Mutating a nanobody against a T9SS type A sorting domain

The target is the T9SS type A sorting domain-containing protein from a Saprospiraceae bacterium.

Target sequence: MLTITSDVTTAEAYDSKLSVKELALVVRKEGSLVETGVFELYQNSPNPFAKETNISFRLPESGAAKLTIYDVTGKVLRVYDVQGAKGLNTIKILKSELNGNGVLYYQLDSQSHTATKQMLVID

Starting nanobody, numbered sequentially along the chain: QVQLQESGGGLVQAGGSLRLSCAASGRTSSIYAMGWFRQAPGKEREFVATIRVRAGSTYYTDSVKGRFTISRDNAKNTVYLQMNSLKPDDTAVYYCAANTDLFISNYKEENFDYWGQGTQVTVSS

A model of the two together, with the target as the first chain:
């Protein structure tokens, strides 16, 4: 992993290891959350949650996506069919829509892309 | 751990149909996705279709969209590939594969942990 100092944060990518695009990605990742690709599933916020949370994700193209909530045993608790936009999308999830507490997994599928993250539901 | 058995391959004329089956046994509760890959003579194995066995999401490679349908029977732990409007270019050994890791980021062949032996599909002109 390339560590970027202040001497390199805005620097042109003359280093044979990284392009300017790759250096900007590393710097932005350290300073703030920035989309690093065209498909990405973000950590839900708030997490943990007691009543509701938001799940955000980026799609490379507009189209159908499916968000699946599993419990720790792999049982599907809920499926959300989403018509997503290219770029950033956000879905509000209510605890009342889920029949579970504790550790849950949420999985996004869109065309060839998939990602899974963990969330925590509390009382 | 997981065993996969394909069936339903054979010889068929162009424009015809076949249905492949893949029965999973063993620790099937650990399976999150099943799919089909194919390998034509002299070519690399390529992705065909996948299904999330409980969630039902499907994904297909472009060359088979609209012609092939993947489906599941979870009571039998079996996945099917219905292949319609077959073309000579669909001639290949078809492999069933299973994924047991919830945290994969794509459906490339390295993310499938278990594989069947393959079943030959031959499409004559």
């Amino acid at each position: 992993m390339l560590t970027i100092t202040s001497d390199v944060t805005t620097a042109e990518a003359y280093d044979s290891k990284l392009s300017v695009k790759e250096l900007a990605l590393v710097v932005r990742k350290e300073g703030s959350l920035v989309e690093t690709g065209v498909f990405e599933l973000y950590q839900n916020s708030p997490n943990p949650f007691a009543k509701e949370t938001n799940i955000s994700f980026r799609l490379p193209e507009s189209g159908a996506a499916k968000l699946t909530i599993y419990d720790v045993t792999g049982k599907v608790l809920r499926v959300y069919d989403v018509q997503g936009a290219k770029g950033l999308n956000t879905i509000k999830i209510l605890k009342s829509e889920l029949n579970g507490n504790g550790v849950l997994y949420y999985q996004l599928d869109s065309q060839s892309h998939t990602a899974t993250k963990q969330m925590l539901v509390i009382d | 751990q997981v065993q996969l058995q394909e069936s339903g391959g054979g010889l068929v004329q162009a424009g015809g149909s076949l249905r492949l089956s893949c029965a999973a046994s063993g620790r099937t509760s650990s399976i999150y996705a099943m799919g089909w890959f194919r390998q034509a003579p002299g070519k690399e194995r390529e992705f065909v279709a996948t299904i999330r066995v409980r969630a039902g999401s499907t994904y297909y490679t472009d060359s088979v969209k609209g012609r092939f349908t993947i489906s599941r029977d979870n009571a039998k732990n079996t996945v099917y590939l219905q292949m319609n409007s077959l073309k000579p270019d669909d001639t290949a050994v078809y492999y069933c594969a299973a994924n047991t890791d919830l945290f994969i980021s794509n459906y490339k062949e390295e993310n499938f942990d278990y594989w069947g032996q393959g079943t030959q599909v031959t499409v004559s002109s």

All structures and binding outcomes here are computed predictions, not measurements.

Problem: What happens when the nanobody takes Arg52→Tyr in CDR2 and Phe103→His in CDR3?

Solution: The pair is expected to hurt greatly, so the starting design stays. Arg52 forms a salt bridge with the target's Asp109 and hydrogen bonds to its Gln107 and Thr114, while Phe103 rests against its Tyr105, Thr116 and Lys117. The variant cannot be placed reliably. Losing the charge or making the ring more polar could each be responsible.

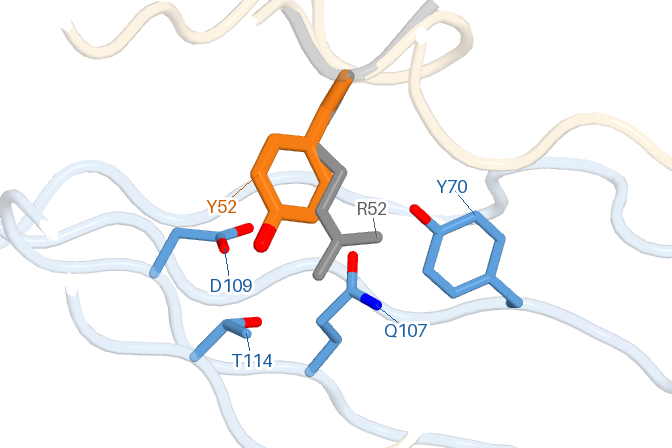
Arg52→Tyr overlaid on the earlier pose near target Gln107, Asp109 and Thr114, with the old side chain gray, the new orange and target residues blue. Each close-up shows one of several predicted models, with close polar atoms joined by dashes; the description keeps to bonds found in a majority of the models.

Problem: How does Tyr107→Ile in CDR3 fare?

Solution: It is expected to hurt badly and is dropped. The tyrosine hydrogen bonds to the target's Asp109 and lies against its Ser112 and Thr114. No dependable pose emerges with isoleucine, perhaps because a short, branched side chain cannot cover the same surface as a ring.

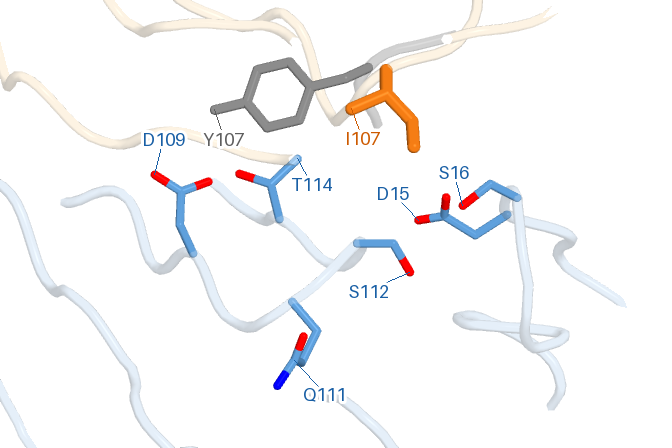
Tyr107→Ile near target Asp109, Ser112 and Thr114.

Problem: What about Leu102→Ile with Ser105→Gly, both in CDR3?

Solution: Together they are expected to hurt severely, and neither is kept. Leu102 sits against the target's Tyr70, Tyr105 and Thr116, with a backbone hydrogen bond to Thr116. The binder's Ser105 only grazes target Thr114. The variant's placement is uncertain. Glycine may loosen the loop, but this trial cannot separate the two mutations.

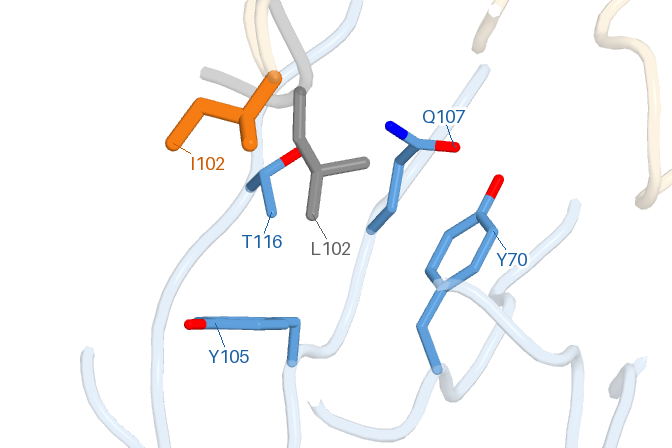
Leu102→Ile overlaid on the earlier pose near target Tyr70, Tyr105 and Thr116.

Problem: What does Asn106→Phe do in CDR3?

Solution: This mutation is expected to hurt a great deal and is set aside. Asn106 just brushes the target's Ser112 and Thr114, yet replacing it leaves no trustworthy pose. Those faint contacts explain little; a bulky, hydrophobic ring may disturb the loop's shape.

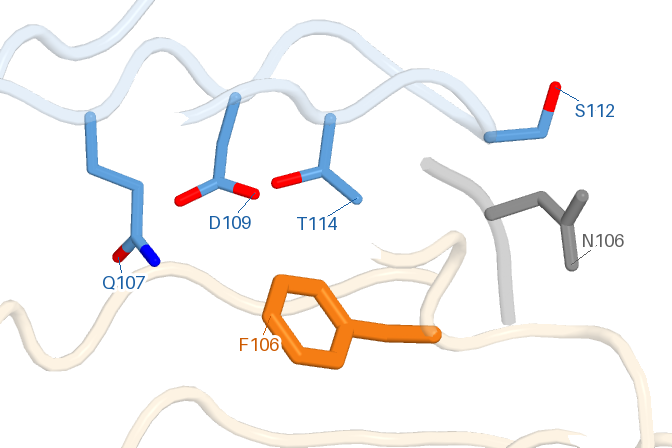
Asn106→Phe overlaid on the earlier pose near target Ser112 and Thr114.

Problem: What comes of Arg52→Thr in CDR2?

Solution: It is expected to hurt heavily, leaving the starting design in front. No convincing complex is predicted. Threonine is short and neutral, so it cannot replace arginine's salt bridge to target Asp109 and probably cannot reach target Gln107 and Thr114.

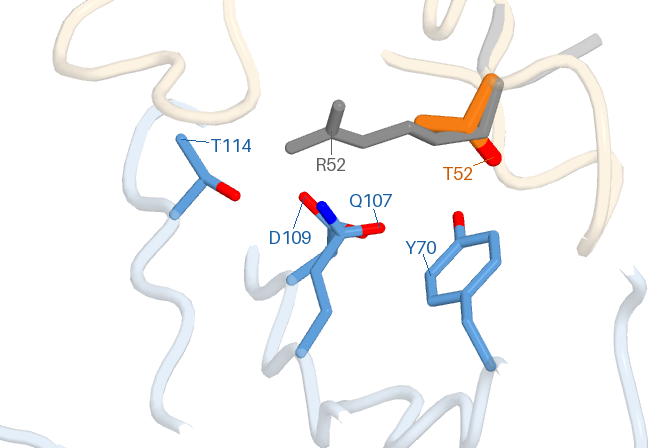
Arg52→Thr overlaid on the earlier pose near target Gln107, Asp109 and Thr114.

Problem: How do Arg52→Lys in CDR2 and Tyr107→Phe in CDR3 perform together?

Solution: They are expected to help, and this becomes the best design so far. Lysine, also long and positive, preserves the salt bridge to target Asp109 and the hydrogen bonds to target Gln107 and Thr114. Phe107 still leans on Thr114 but gives up the hydrogen bond to Asp109 and the contact with target Ser112.

Elsewhere, the binder's Tyr59 now touches and hydrogen bonds to Asp109, its Tyr32 meets target Gly74, and its Ile104 comes away from Thr114. Neither mutation can be credited alone, but the hydroxyl at binder position 107 appears dispensable here.

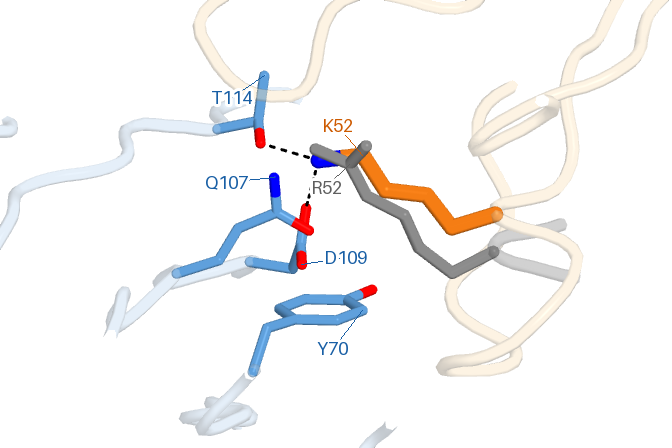
Arg52→Lys near target Gln107, Asp109 and Thr114.

Problem: With those two mutations in place, what is the effect of Tyr59→Thr in CDR2?

Solution: The change is expected to hurt greatly and is discarded. Tyr59 lies along the target's Asp109, Gln111 and Ser112, hydrogen bonding to Asp109 and the backbone of His113. With threonine the pose becomes unreliable. It also has a hydroxyl, but probably lacks the reach and breadth to serve this turn of the target.

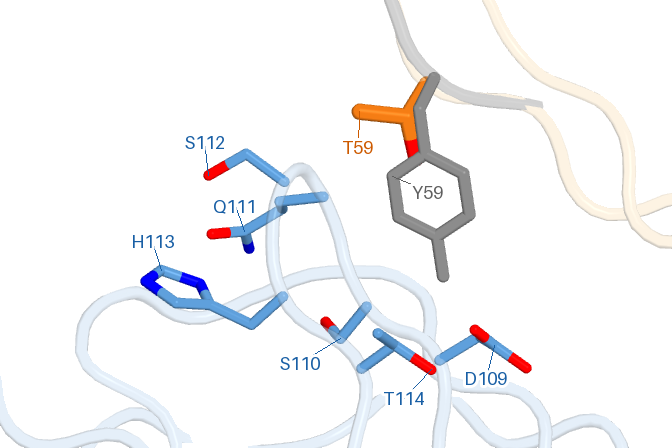
Tyr59→Thr overlaid on the earlier pose near target Asp109, Gln111, Ser112 and His113.

Problem: And Phe103→Leu in CDR3?

Solution: Leucine is expected to hurt badly, so Phe103 stays. The ring covers the target's Tyr105, Thr116 and Lys117, and without it no clear binding arrangement emerges. Hydrophobicity alone seems insufficient: this patch may need a broad, flat face.

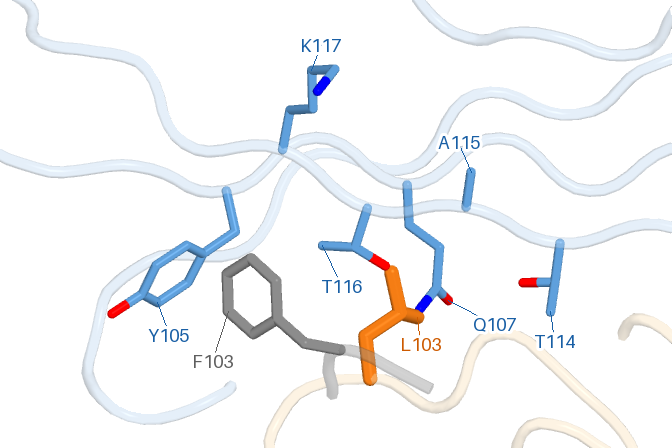
Phe103→Leu overlaid on the earlier pose near target Tyr105, Thr116 and Lys117.

Problem: What follows from Ser57→Thr in CDR2?

Solution: It is expected to hurt, though less drastically, and is not kept. Both residues sit against the target's Asp109, so the contacts do not explain the decline. The extra methyl group may be awkward beside that charged side chain.

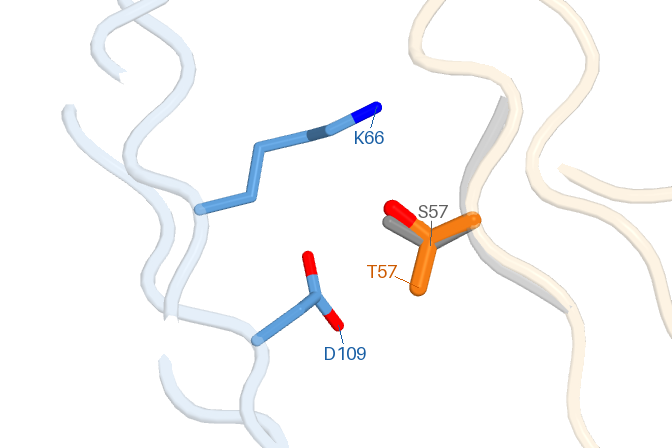
Ser57→Thr near target Lys66 and Asp109, with the old binder overlaid on the new pose.

Problem: What if CDR2 takes both Arg54→Val and Ser57→Ile?

Solution: The combination is expected to hurt substantially and is rejected. Arg54 rests on the target's Tyr70 in the best design so far, whereas Val54 meets its Val76. Ile57 keeps the contact with target Asp109 and adds target Lys66. The binder's Ala55 leaves target Thr68 and forms a backbone hydrogen bond to Lys66, while its Tyr59 bonds to the backbone of target Ser110. The loop seems to settle differently, and its new contacts do not translate into a better prediction.

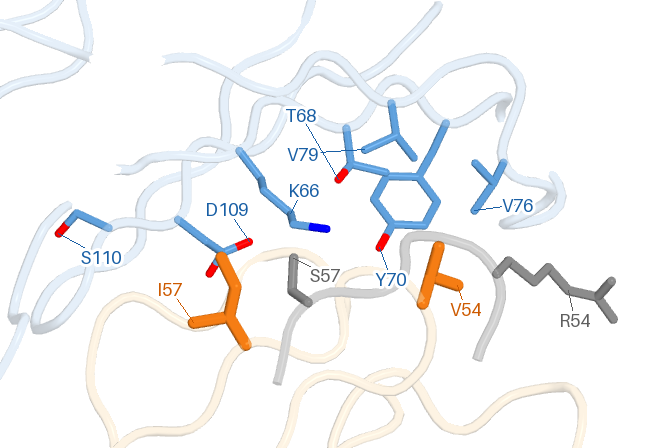
Arg54→Val and Ser57→Ile near target Lys66, Tyr70, Val76 and Asp109.

Problem: How does Ser57→Arg in CDR2 turn out?

Solution: Arginine is expected to hurt sharply, and serine remains. Although a positive charge might seem suited to the neighboring target Asp109, the variant has no credible pose. Every replacement tried here is larger than serine, which suggests that space is limited.

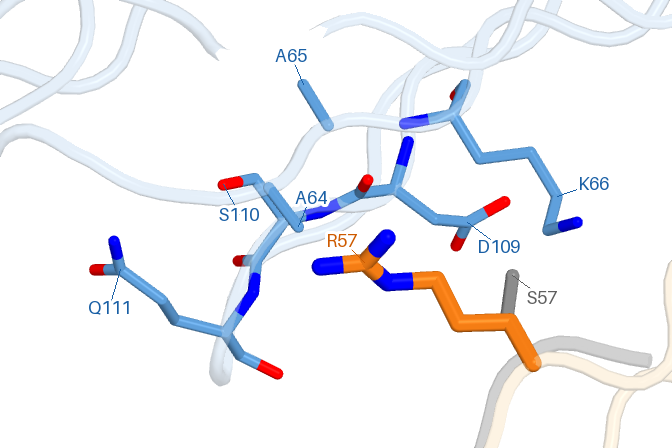
Ser57→Arg overlaid on the earlier pose near target Lys66 and Asp109.

Problem: What does Asn106→Asp bring to CDR3?

Solution: It is expected to make little difference, and Asn106 is retained. Either residue only skims the target's Thr114. A polar side chain of similar size seems acceptable here, even a charged one, where phenylalanine is not.

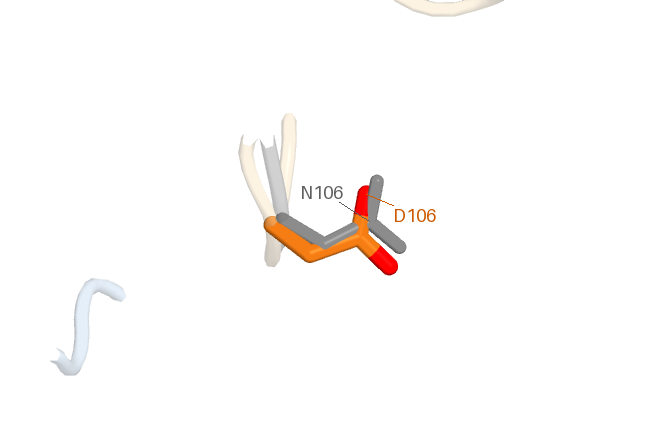
Asn106→Asp, with no target residue close enough to be drawn.

Problem: What is the result of Ser105→Thr in CDR3?

Solution: This mutation is expected to help and joins the best design so far. Serine and threonine both make only glancing contact with the target's Thr114, so the contacts do not account for the gain. Threonine's branching might steady the loop.

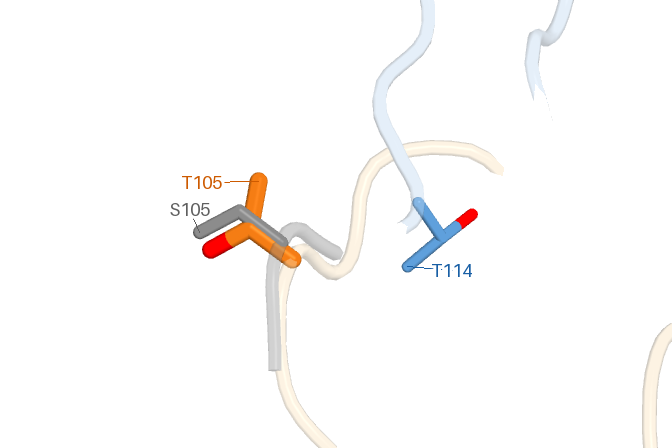
Ser105→Thr beside target Thr114.

Problem: On that design, how do Thr58→Gly in CDR2 and Phe103→Thr in CDR3 fare?

Solution: They are expected to hurt severely, and both are dropped. Thr58 hardly reaches the target's Gln111, whereas Phe103 spans its Tyr105, Thr116 and Lys117. The variant's position cannot be determined with confidence. Losing the ring is a plausible cause, given the leucine trial, though glycine may contribute.

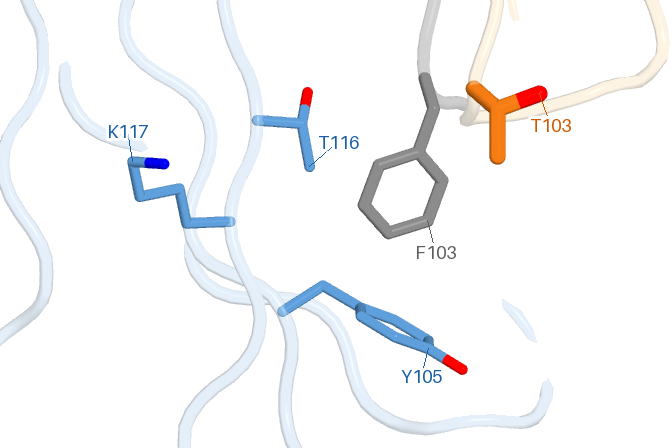
Phe103→Thr overlaid on the earlier pose near target Tyr105, Thr116 and Lys117.

Problem: What does Leu102→Ile do by itself in CDR3?

Solution: It is expected to help and is carried forward. Like leucine, isoleucine nestles against the target's Tyr70, Tyr105 and Thr116, with backbone hydrogen bonds to its Gln107 and Thr116. The contacts are unchanged, so a subtly better fit is only a guess. The earlier setback with this mutation may reflect the accompanying Ser105→Gly or the different residues then at binder positions 52 and 107.

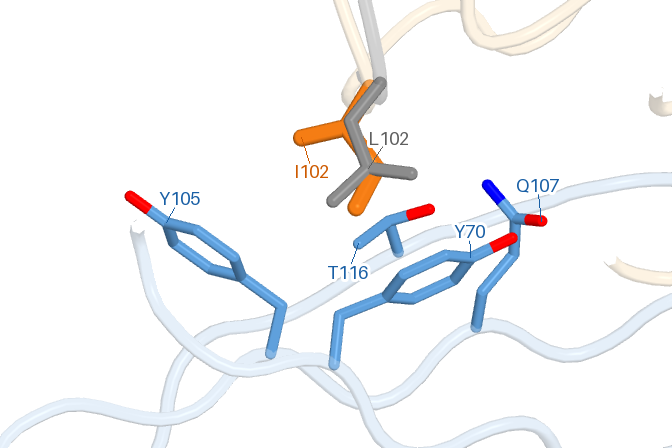
Leu102→Ile near target Tyr70, Tyr105, Gln107 and Thr116.

Problem: How does Arg54→Ile in CDR2 compare?

Solution: It is expected to hurt greatly, so Arg54 stays. In this design arginine hydrogen bonds to the backbone of target Gly74 and lies against target Val76. Isoleucine cannot make that bond and only grazes target Tyr70 and Val76, while the binder's Ile102 loses its packing against target Thr116. Together with the valine trial, this suggests that short hydrophobic side chains suit the position poorly.

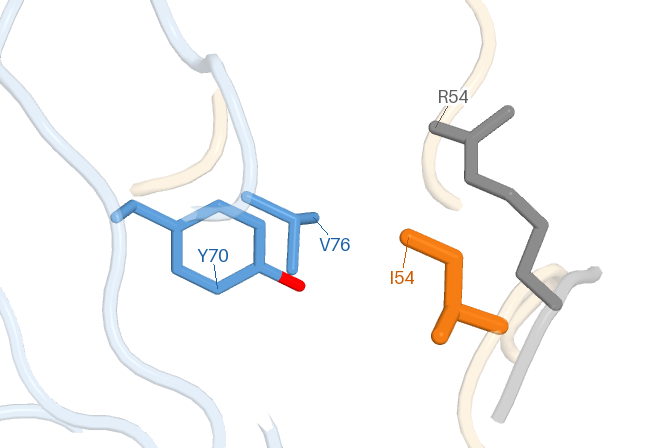
Arg54→Ile near target Tyr70 and Val76, with the old binder overlaid on the new pose.

The best design overall carries Arg52→Lys, Leu102→Ile, Ser105→Thr and Tyr107→Phe. It is predicted to be far better than the start, with a confidently modelled interface.

Final sequence: QVQLQESGGGLVQAGGSLRLSCAASGRTSSIYAMGWFRQAPGKEREFVATIKVRAGSTYYTDSVKGRFTISRDNAKNTVYLQMNSLKPDDTAVYYCAANTDIFITNFKEENFDYWGQGTQVTVSS

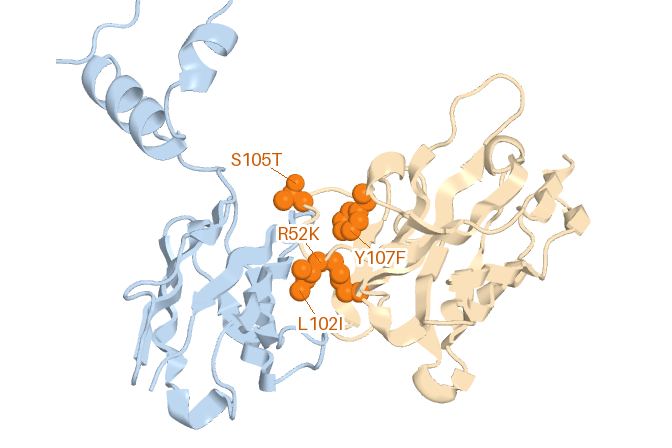
The final complex, with the target pale blue, the binder pale orange and the mutated side chains as orange spheres.

Against this target, the predictions favor a long, positive side chain at binder position 52, pairing with target Asp109 and hydrogen bonding to target Gln107 and Thr114. Nearby, they favor the binder's Tyr59 against target Asp109, Ser112 and His113, a small serine at 57, and Arg54 reaching the backbone of target Gly74.

In CDR3, they favor isoleucine at 102 against target Tyr70 and Tyr105, phenylalanine at 103 over target Tyr105, Thr116 and Lys117, and an aromatic ring at 107 against target Thr114. At the fringe, threonine suits binder position 105, and asparagine or aspartate suits 106.

They disfavor removing the charge at binder position 52, shortening Arg54 to a hydrophobic residue, adding bulk at 57 or 106, and trading the rings at 59, 103 or 107 for smaller side chains.